The starting design was a nanobody of 118 residues, modelled against a CENP-V/GFA domain-containing protein from Chaetothyriales.

Target sequence: MPSGSCFCGNIKVEYTGDPAMTALCHCADCRKISGGLYSYNIVVPSSNFTVSDGTPKEISKTADSGKTIINGFCPECGTTLYRYGDSFGGKDGMRIIKAGILDDVGVINSNKPGVELFAPERVKWVASVDGAAQKEAM

Starting nanobody: EVQLVESGGGLVQAGGSLRLSCAASGSTDISLLQRWYRQAPGKQRELVASIISGGSTEYVDSVKGRFTISRDNAENTLYLQMNSLKPEDTAVYYCWDLILGLDGDSYWGQGTQVTVSS

Computed backbone of the complex, before any changes:
């Protein structure tokens, strides 16, 4: 059962089953949320995702489309752990795990991204992932 | 424009079987999560079964062992095999598809009537 934690260890998450998708996202919001050049995401149904320890804080943003985006993060250390929103079926839809938080790098190595979202926004000196679908947007 | 069209509904006697189909047309990308819902007269729409792109499935307790959700990627079609049907299964059945396109939109079909006589 893959598991992960925030930087300070106060919040732990886990998921079951195979992911519906693994992706890099190159959009500006993902750069800001991660503090890196893109986000690395494992997407699972909400029923397969659990906050197993601690209490994350959630912050919402309304996109220009009027759709709500929610990020769950550790209020003590700031690590963003997961995301969900109206575009992903809401509370009962999907959870988008910021999968760099997974504790076992073997899980990360086994989940090479199958898709790159917002590929035209990739930072120009970052190479694409071989074999991944290159999508113009989400 | 994505359109979902259900078919395969009808009248069947208790204990019988039906296979529902949901054909997707238009621009479709990755289906992250697909579901069948049903709505009986005078009741709220309820989840019946779910499938993710990796093939994992979930069912509401009342249909476990009787219904099977599946997908044919070549035909871009979602199925619900319904066996051992009961009068309680009478409802309009809707397919639902969460497609990761430009904005991760979800789409509903228009529904197909299933009527199970005792």
């Amino acid at each position: 059962m893959p598991s992960g934690s925030c930087f300070c260890g106060n919040i732990k998450v886990e998921y079951t089953g195979d992911p519906a998708m693994t992706a890099l996202c190159h959009c500006a919001d993902c750069r800001k949320i991660s503090g890196g050049l893109y986000s690395y995401n494992i997407v699972v149904p909400s029923s397969n995702f659990t906050v197993s320890d601690g209490t994350p804080k959630e912050i919402s943003k309304t996109a220009d489309s009027g759709k709500t985006i929610i990020n769950g993060f550790c209020p003590e250390c700031g690590t963003t752990l997961y995301r969900y929103g109206d575009s992903f079926g809401g509370k009962d839809g999907m959870r988008i795990i910021k999968a760099g938080i997974l504790d076992d790098v073997g899980v990360i190595n086994s989940n090479k991204p199958g898709v790159e979202l917002f590929a035209p926004e990739r930072v120009k000196w970052v190479a694409s992932v071989d074999g991944a679908a290159q999508k113009e947007a989400m | 424009e994505v359109q979902l069209v259900e078919s395969g509904g009808g009248l069947v006697q208790a204990g019988g079987s039906l296979r529902l189909s949901c054909a997707a047309s238009g621009s479709t990308d990755i289906s992250l999560l697909q579901r069948w819902y049903r709505q009986a007269p005078g009741k709220q729409r309820e989840l019946v079964a779910s499938i993710i792109s990796g093939g994992s499935t979930e069912y509401v307790d009342s249909v476990k062992g009787r219904f099977t959700i599946s997908r044919d990627n070549a035909e871009n079609t979602l199925y619900l095999q319904m066996n051992s049907l009961k009068p309680e299964d009478t409802a309009v059945y809707y397919c639902w598809d969460l497609i990761l396109g430009l904005d991760g939109d979800s789409y509903w079909g228009q529904g197909t009537q299933v009527t199970v006589s005792s």

Residues are numbered sequentially along each chain, without an antibody numbering scheme. All structures and changes in binding were predicted by computer, and none was measured at the bench.

All three binding loops met the target. In CDR1, the binder's L32 and L33 lay against the target's M21, F88, G93 and M94, while D29 formed a salt bridge with target K135 and R35 hydrogen-bonded to the backbone of target D92. In CDR2, I52 rested on the target's A20 and P45, S53 bonded to the A20 backbone, and E58 bonded to target S47. In CDR3, L98 and L100 between them covered the target's M21, F88, M94 and M138, the backbone of D103 bonded to target S87, and D105 paired with target K67. Each round made substitutions in the best design so far, the incumbent, and was compared with it.

## Round 1: positions 52, 100 and 102

The predicted consequence of I52T + L100F + L102F was essentially unchanged binding. In CDR2, threonine kept the contact with target P45 but gave up A20. In CDR3, F100 retained the leucine's partners, target M21, F88 and M138, and also reached L117. Position 102, which had only grazed the target's A137 and M138, made no lasting contact as phenylalanine. Small gains and losses may have cancelled, and the starting design remained the incumbent.

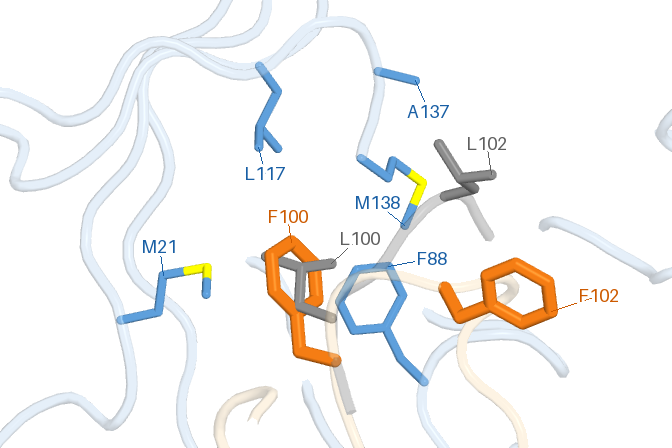
L100F and L102F near target M21, F88, L117, A137 and M138, with old side chains in gray, new ones in orange and target residues in blue. Each close-up shows one of several predicted models, with close polar atoms joined by dashes; the discussion ignores those that don't recur across predictions.

## Round 2: positions 32, 56 and 58

The L32I + S56H + E58D variant was predicted to bind far worse. It could not be placed reliably on the target, so there were no new contacts to compare. Previously, L32 had lain against target M21 and F88, S56 had brushed D18, and E58 had bonded to S47. Isoleucine branches closer to the backbone than leucine, histidine is bulkier than serine, and aspartate has less reach than glutamate. Any of these could have spoiled the fit, and all were discarded.

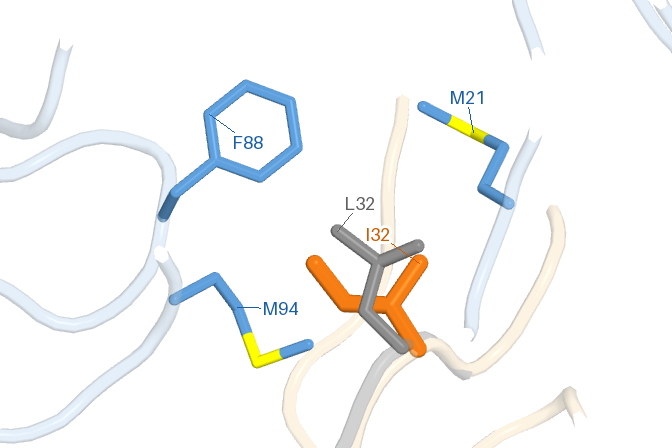
L32I with target M21, F88 and M94.

## Round 3: position 52

For predicted binding, I52V was beneficial. Valine, one carbon smaller, stayed against target P45 and let go of A20. The binder's L32 now reached target A20 and M94, and its S56 gained a hydrogen bond to the backbone of target D18, although D103 lost its bond to S87. Trimming the side chain perhaps let CDR1 and CDR2 settle closer to the target while keeping a nonpolar partner for the proline. This variant became the incumbent.

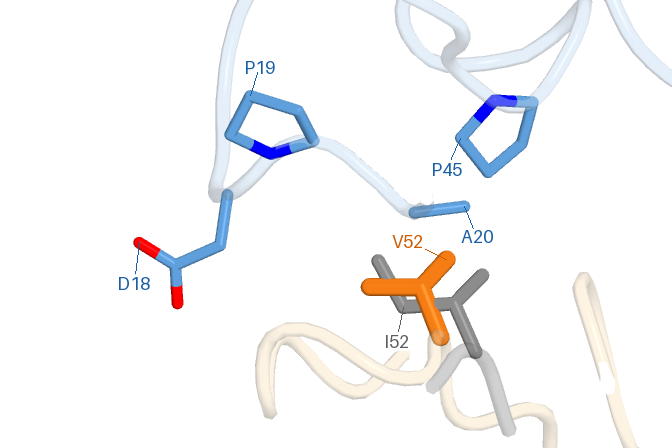
I52V with target D18, P19, A20 and P45.

## Round 4: position 33

With L33Y in place, the binder was expected to hold the target less well. The leucine in CDR1 had rested on target M94, and tyrosine kept that contact while extending to P45. The contacts did not explain the decline, but they showed that touching more of the target need not improve a prediction. The incumbent kept its leucine.

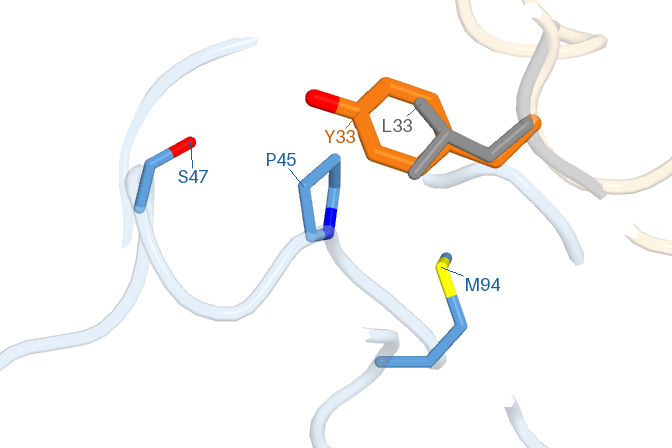
L33Y with target P45, S47 and M94.

## Round 5: position 105

The binder with D105W was predicted to underperform the incumbent. The CDR3 aspartate had formed a salt bridge with K67, on a target strand. Tryptophan lay against target S87 and M138 instead, and the backbone of the binder's D103 also lost a hydrogen bond to K67. The new surface contact apparently did not repay the loss of two polar partners for the lysine, and D105 was retained.

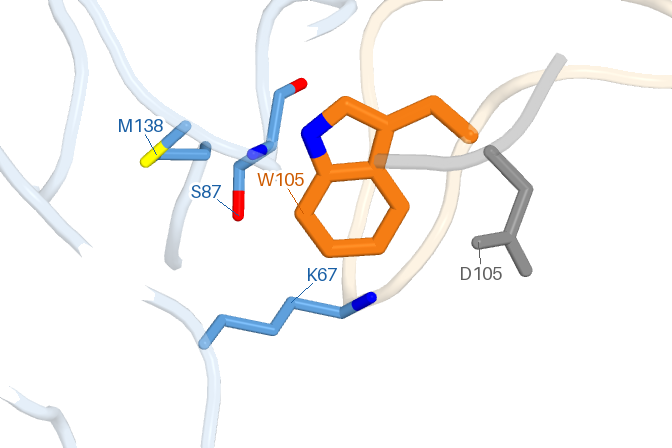
D105W with target K67, S87 and M138.

## Round 6: position 104

After G104L, the complex was expected to form far less readily, and no dependable binding arrangement emerged. The CDR3 glycine had been in slight contact with the target's K67, D86 and S87. A large, branched side chain probably did not fit where the two chains passed each other, although without a trustworthy structure a clash could only be inferred. The incumbent stood.

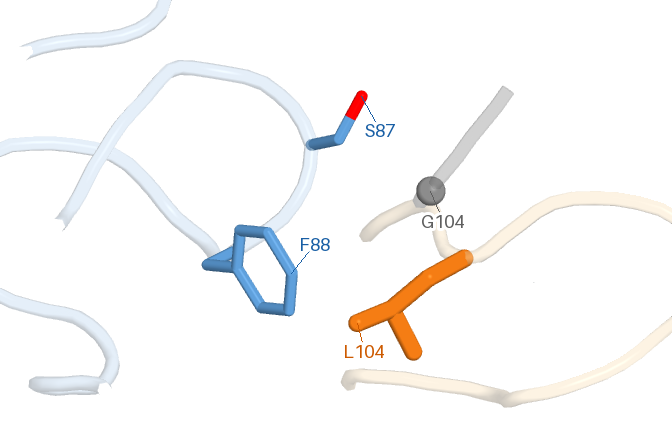
G104L with target S87 and F88.

## Round 7: positions 98, 101 and 104

The predicted consequence of L98V + G101D + G104A was much stronger binding. V98 kept the contact with target F88 but withdrew from G89 and M94, and D101 stayed peripheral, just skimming M138. A104 lay against F88 and formed a backbone-to-backbone hydrogen bond with it. Elsewhere, the binder's W96 reached target G89, D103 formed a salt bridge with K67 in place of its backbone bond, and E58 bonded to S47, while L100 left F88.

CDR3 seemed to have found a better fit along the target's F88 loop, with alanine's methyl group accommodated where leucine apparently had not been. No single substitution could be credited, and all three entered the new incumbent.

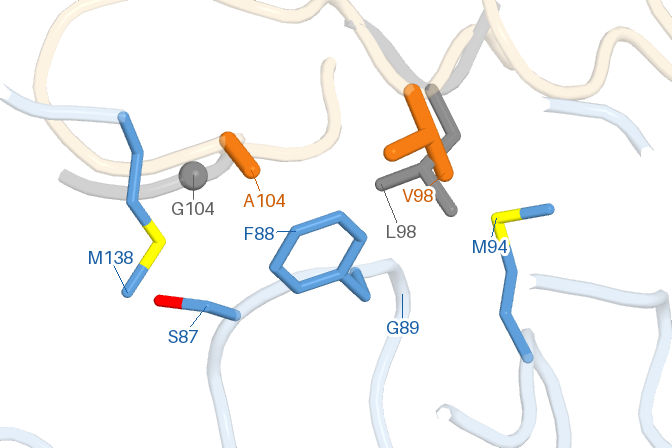
L98V and G104A with target S87, F88, G89, M94 and M138.

## Round 8: positions 29 and 56

The D29F + S56Q variant bound far worse in the prediction. F29 could not replace the salt bridge to target K135 and found no stable partner. S56 had hydrogen-bonded to target D18, including its backbone, whereas the longer glutamine only brushed G17, D18 and N48. The binder's L32 also lost target M21 and M94, and L100 lost M21. Removing two polar anchors together plausibly loosened the hydrophobic center, though their shares could not be separated. Neither substitution was kept.

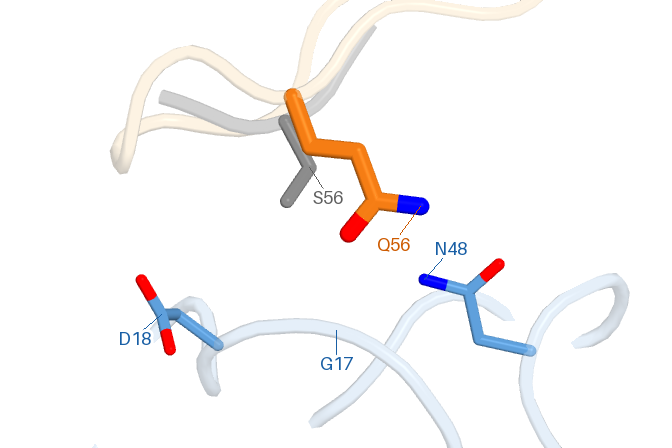
S56Q with target G17, D18 and N48.

## Round 9: positions 58, 102 and 104

For predicted binding, E58Q + L102R + A104G was harmful. Q58 kept a hydrogen bond to target S47 and added one to N48. R102 lost the backbone bond that leucine had made with target M138, and merely grazed it and A137. G104 preserved the backbone bond to F88 but gave up the packing against it. The binder's D103 lost its salt bridge to K67, while L100 regained F88. The CDR3 losses offered a likely, though unproven, explanation, and the incumbent was unchanged.

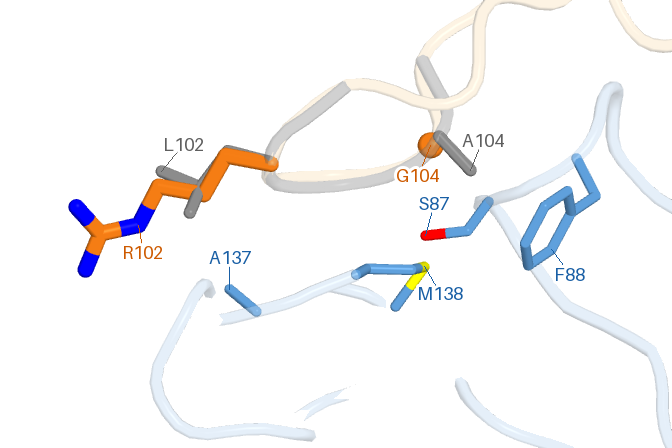
A104G and L102R with target S87, F88, A137 and M138.

## Round 10: position 106

With S106G in place, the binder was expected to bind far more weakly. The serine had made only a light contact with target G89, and glycine made no consistent one. The effects spread further: binder R35, E58 and W96 lost their contacts with target D92, S47 and G89, respectively, despite new packing by S53, V98 and L100. Because glycine frees the backbone, the serine may have mattered mainly for holding CDR3 in shape. It was retained.

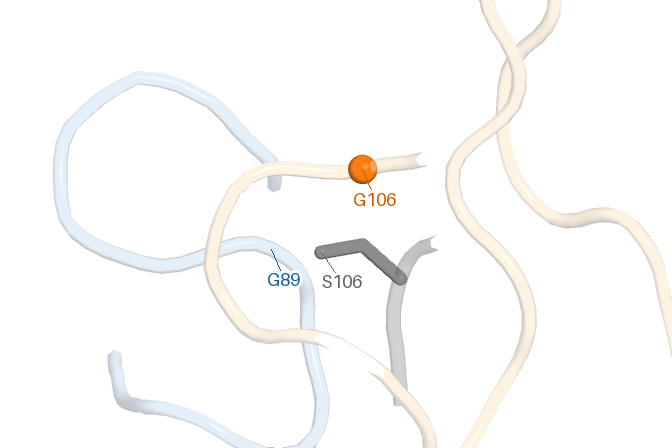
S106G with target G89.

## Round 11: positions 33 and 102

The binder with L33Y + L102R was predicted to outbind the incumbent. Y33 kept the leucine's contacts with target P45 and M94 but not G93, and R102 traded the backbone bond to M138 for packing against A137. CDR2 engaged target D18 more fully, with V52 and S56 both resting against it and S56 adding a backbone hydrogen bond. In exchange, binder L32 lost target M94, E58 lost S47, and D103 lost its salt bridge to K67.

Both substitutions had appeared in unfavorable variants, L33Y alone before CDR3 was altered and L102R with different companions. Their effects therefore seemed to depend on context. The pair was carried forward as the new incumbent.

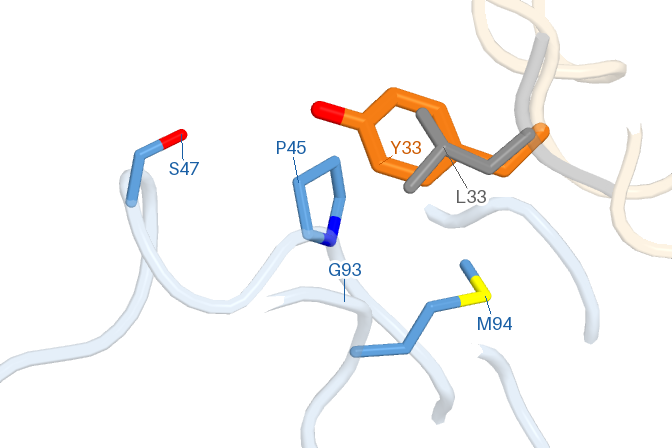
L33Y with target P45, S47, G93 and M94.

## Round 12: position 33

After Y33W, the complex was expected to form much less readily. Tryptophan still met target P45 and M94 and added G93, and the binder's L32 regained M94. However, R35 lost its hydrogen bond to the target's D92 backbone, and V52 lost D18. A site that took leucine or tyrosine, depending on the surroundings, may have been unable to take the wider indole without displacing neighboring contacts. Tyrosine stayed.

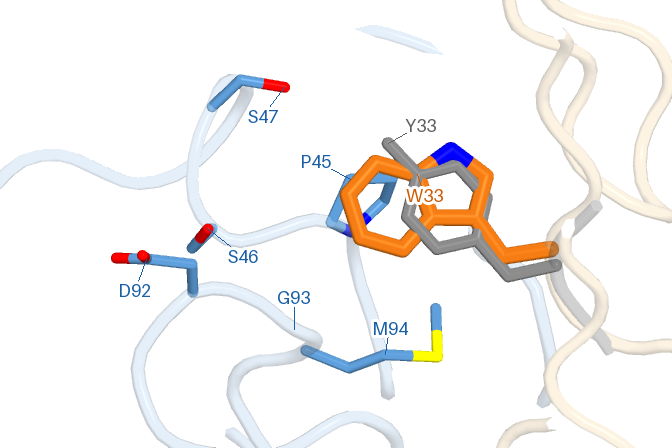
Y33W with target P45, S46, S47, D92, G93 and M94.

## Round 13: position 101

The predicted consequence of D101W was greatly weakened binding. The aspartate had scarcely met target M138, and tryptophan made no persistent contact. The damage appeared next door, where the binder's L100 lost its packing against target F88 and K135 and its backbone bond to K135. Glycine and aspartate had both been tolerated here, so a bulky aromatic residue probably distorted this part of CDR3. The incumbent kept D101.

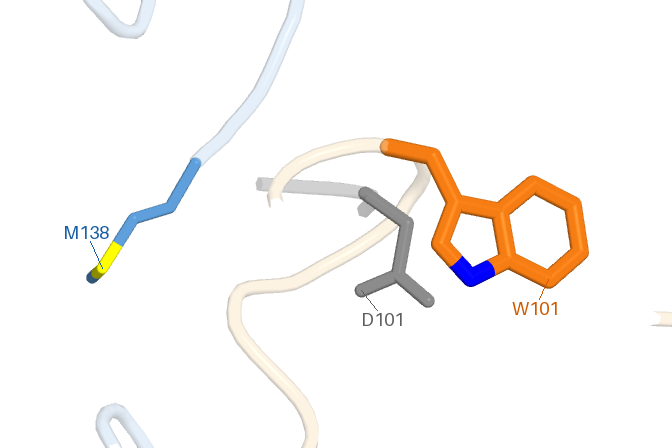
D101W with target M138.

## Round 14: positions 54 and 58

The G54T + E58Q variant was predicted to bind about equally well. G54 had skirted target D18, P19 and A20, and threonine now bonded to the P19 backbone. Q58 bonded to target N48, which glutamate had only brushed. Meanwhile, V52 lost its contact with D18 and S56 lost two hydrogen bonds to it. CDR2 seemed to have exchanged one set of interactions for another, and the incumbent remained.

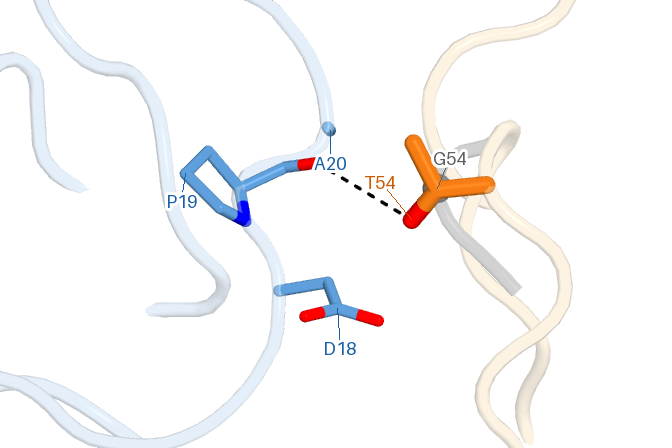
G54T with target D18, P19 and A20.

## Round 15: position 53

For predicted binding, S53F was inconsequential. The serine's hydrogen bond to the backbone of target A20 disappeared, leaving phenylalanine in only glancing contact, and the binder's S56 lost a backbone bond to D18. The contacts did not reveal why these losses cost so little. With no clear gain, serine was kept.

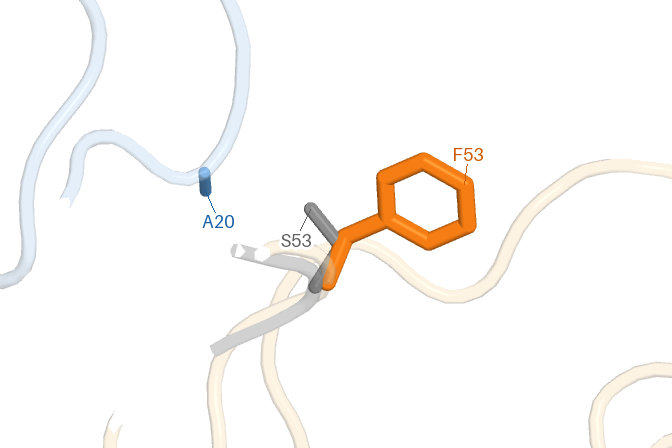
S53F with target A20.

## What the target favored

The best design overall came from round 11 and carried L33Y + I52V + L98V + G101D + L102R + G104A. It was predicted to bind far better than the start, with a confidently modelled interface.

Final nanobody: EVQLVESGGGLVQAGGSLRLSCAASGSTDISLYQRWYRQAPGKQRELVASIVSGGSTEYVDSVKGRFTISRDNAENTLYLQMNSLKPEDTAVYYCWDVILDRDADSYWGQGTQVTVSS

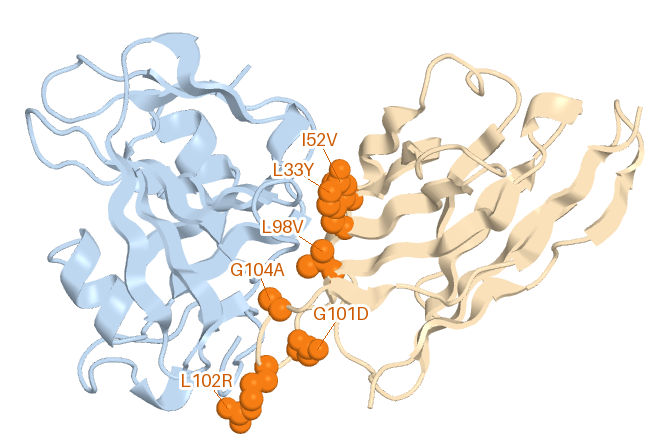
The final complex, with the target in pale blue, the binder in pale orange and side chains that differ from the start as orange spheres.

The predictions favored closely fitted nonpolar groups over the target's M21, F88, P45 and M94. The binder supplied leucines at 32 and 100, valines at 52 and 98, and alanine at 104, whose backbone also paired with F88. Tyrosine at 33 was favored only in the later CDR3 setting, together with R102.

Around this center, the preferred designs kept aspartates at 29 and 105 for the target's K135 and K67, a small hydroxyl side chain at 56 for D18, and R35 for the D92 backbone. Position 53 was more forgiving. The predictions argued against tryptophan at 33, 101 or 105, leucine at 104 and glycine at 106, and suggested that even residues with little direct contact should be chosen to preserve the shape of CDR3.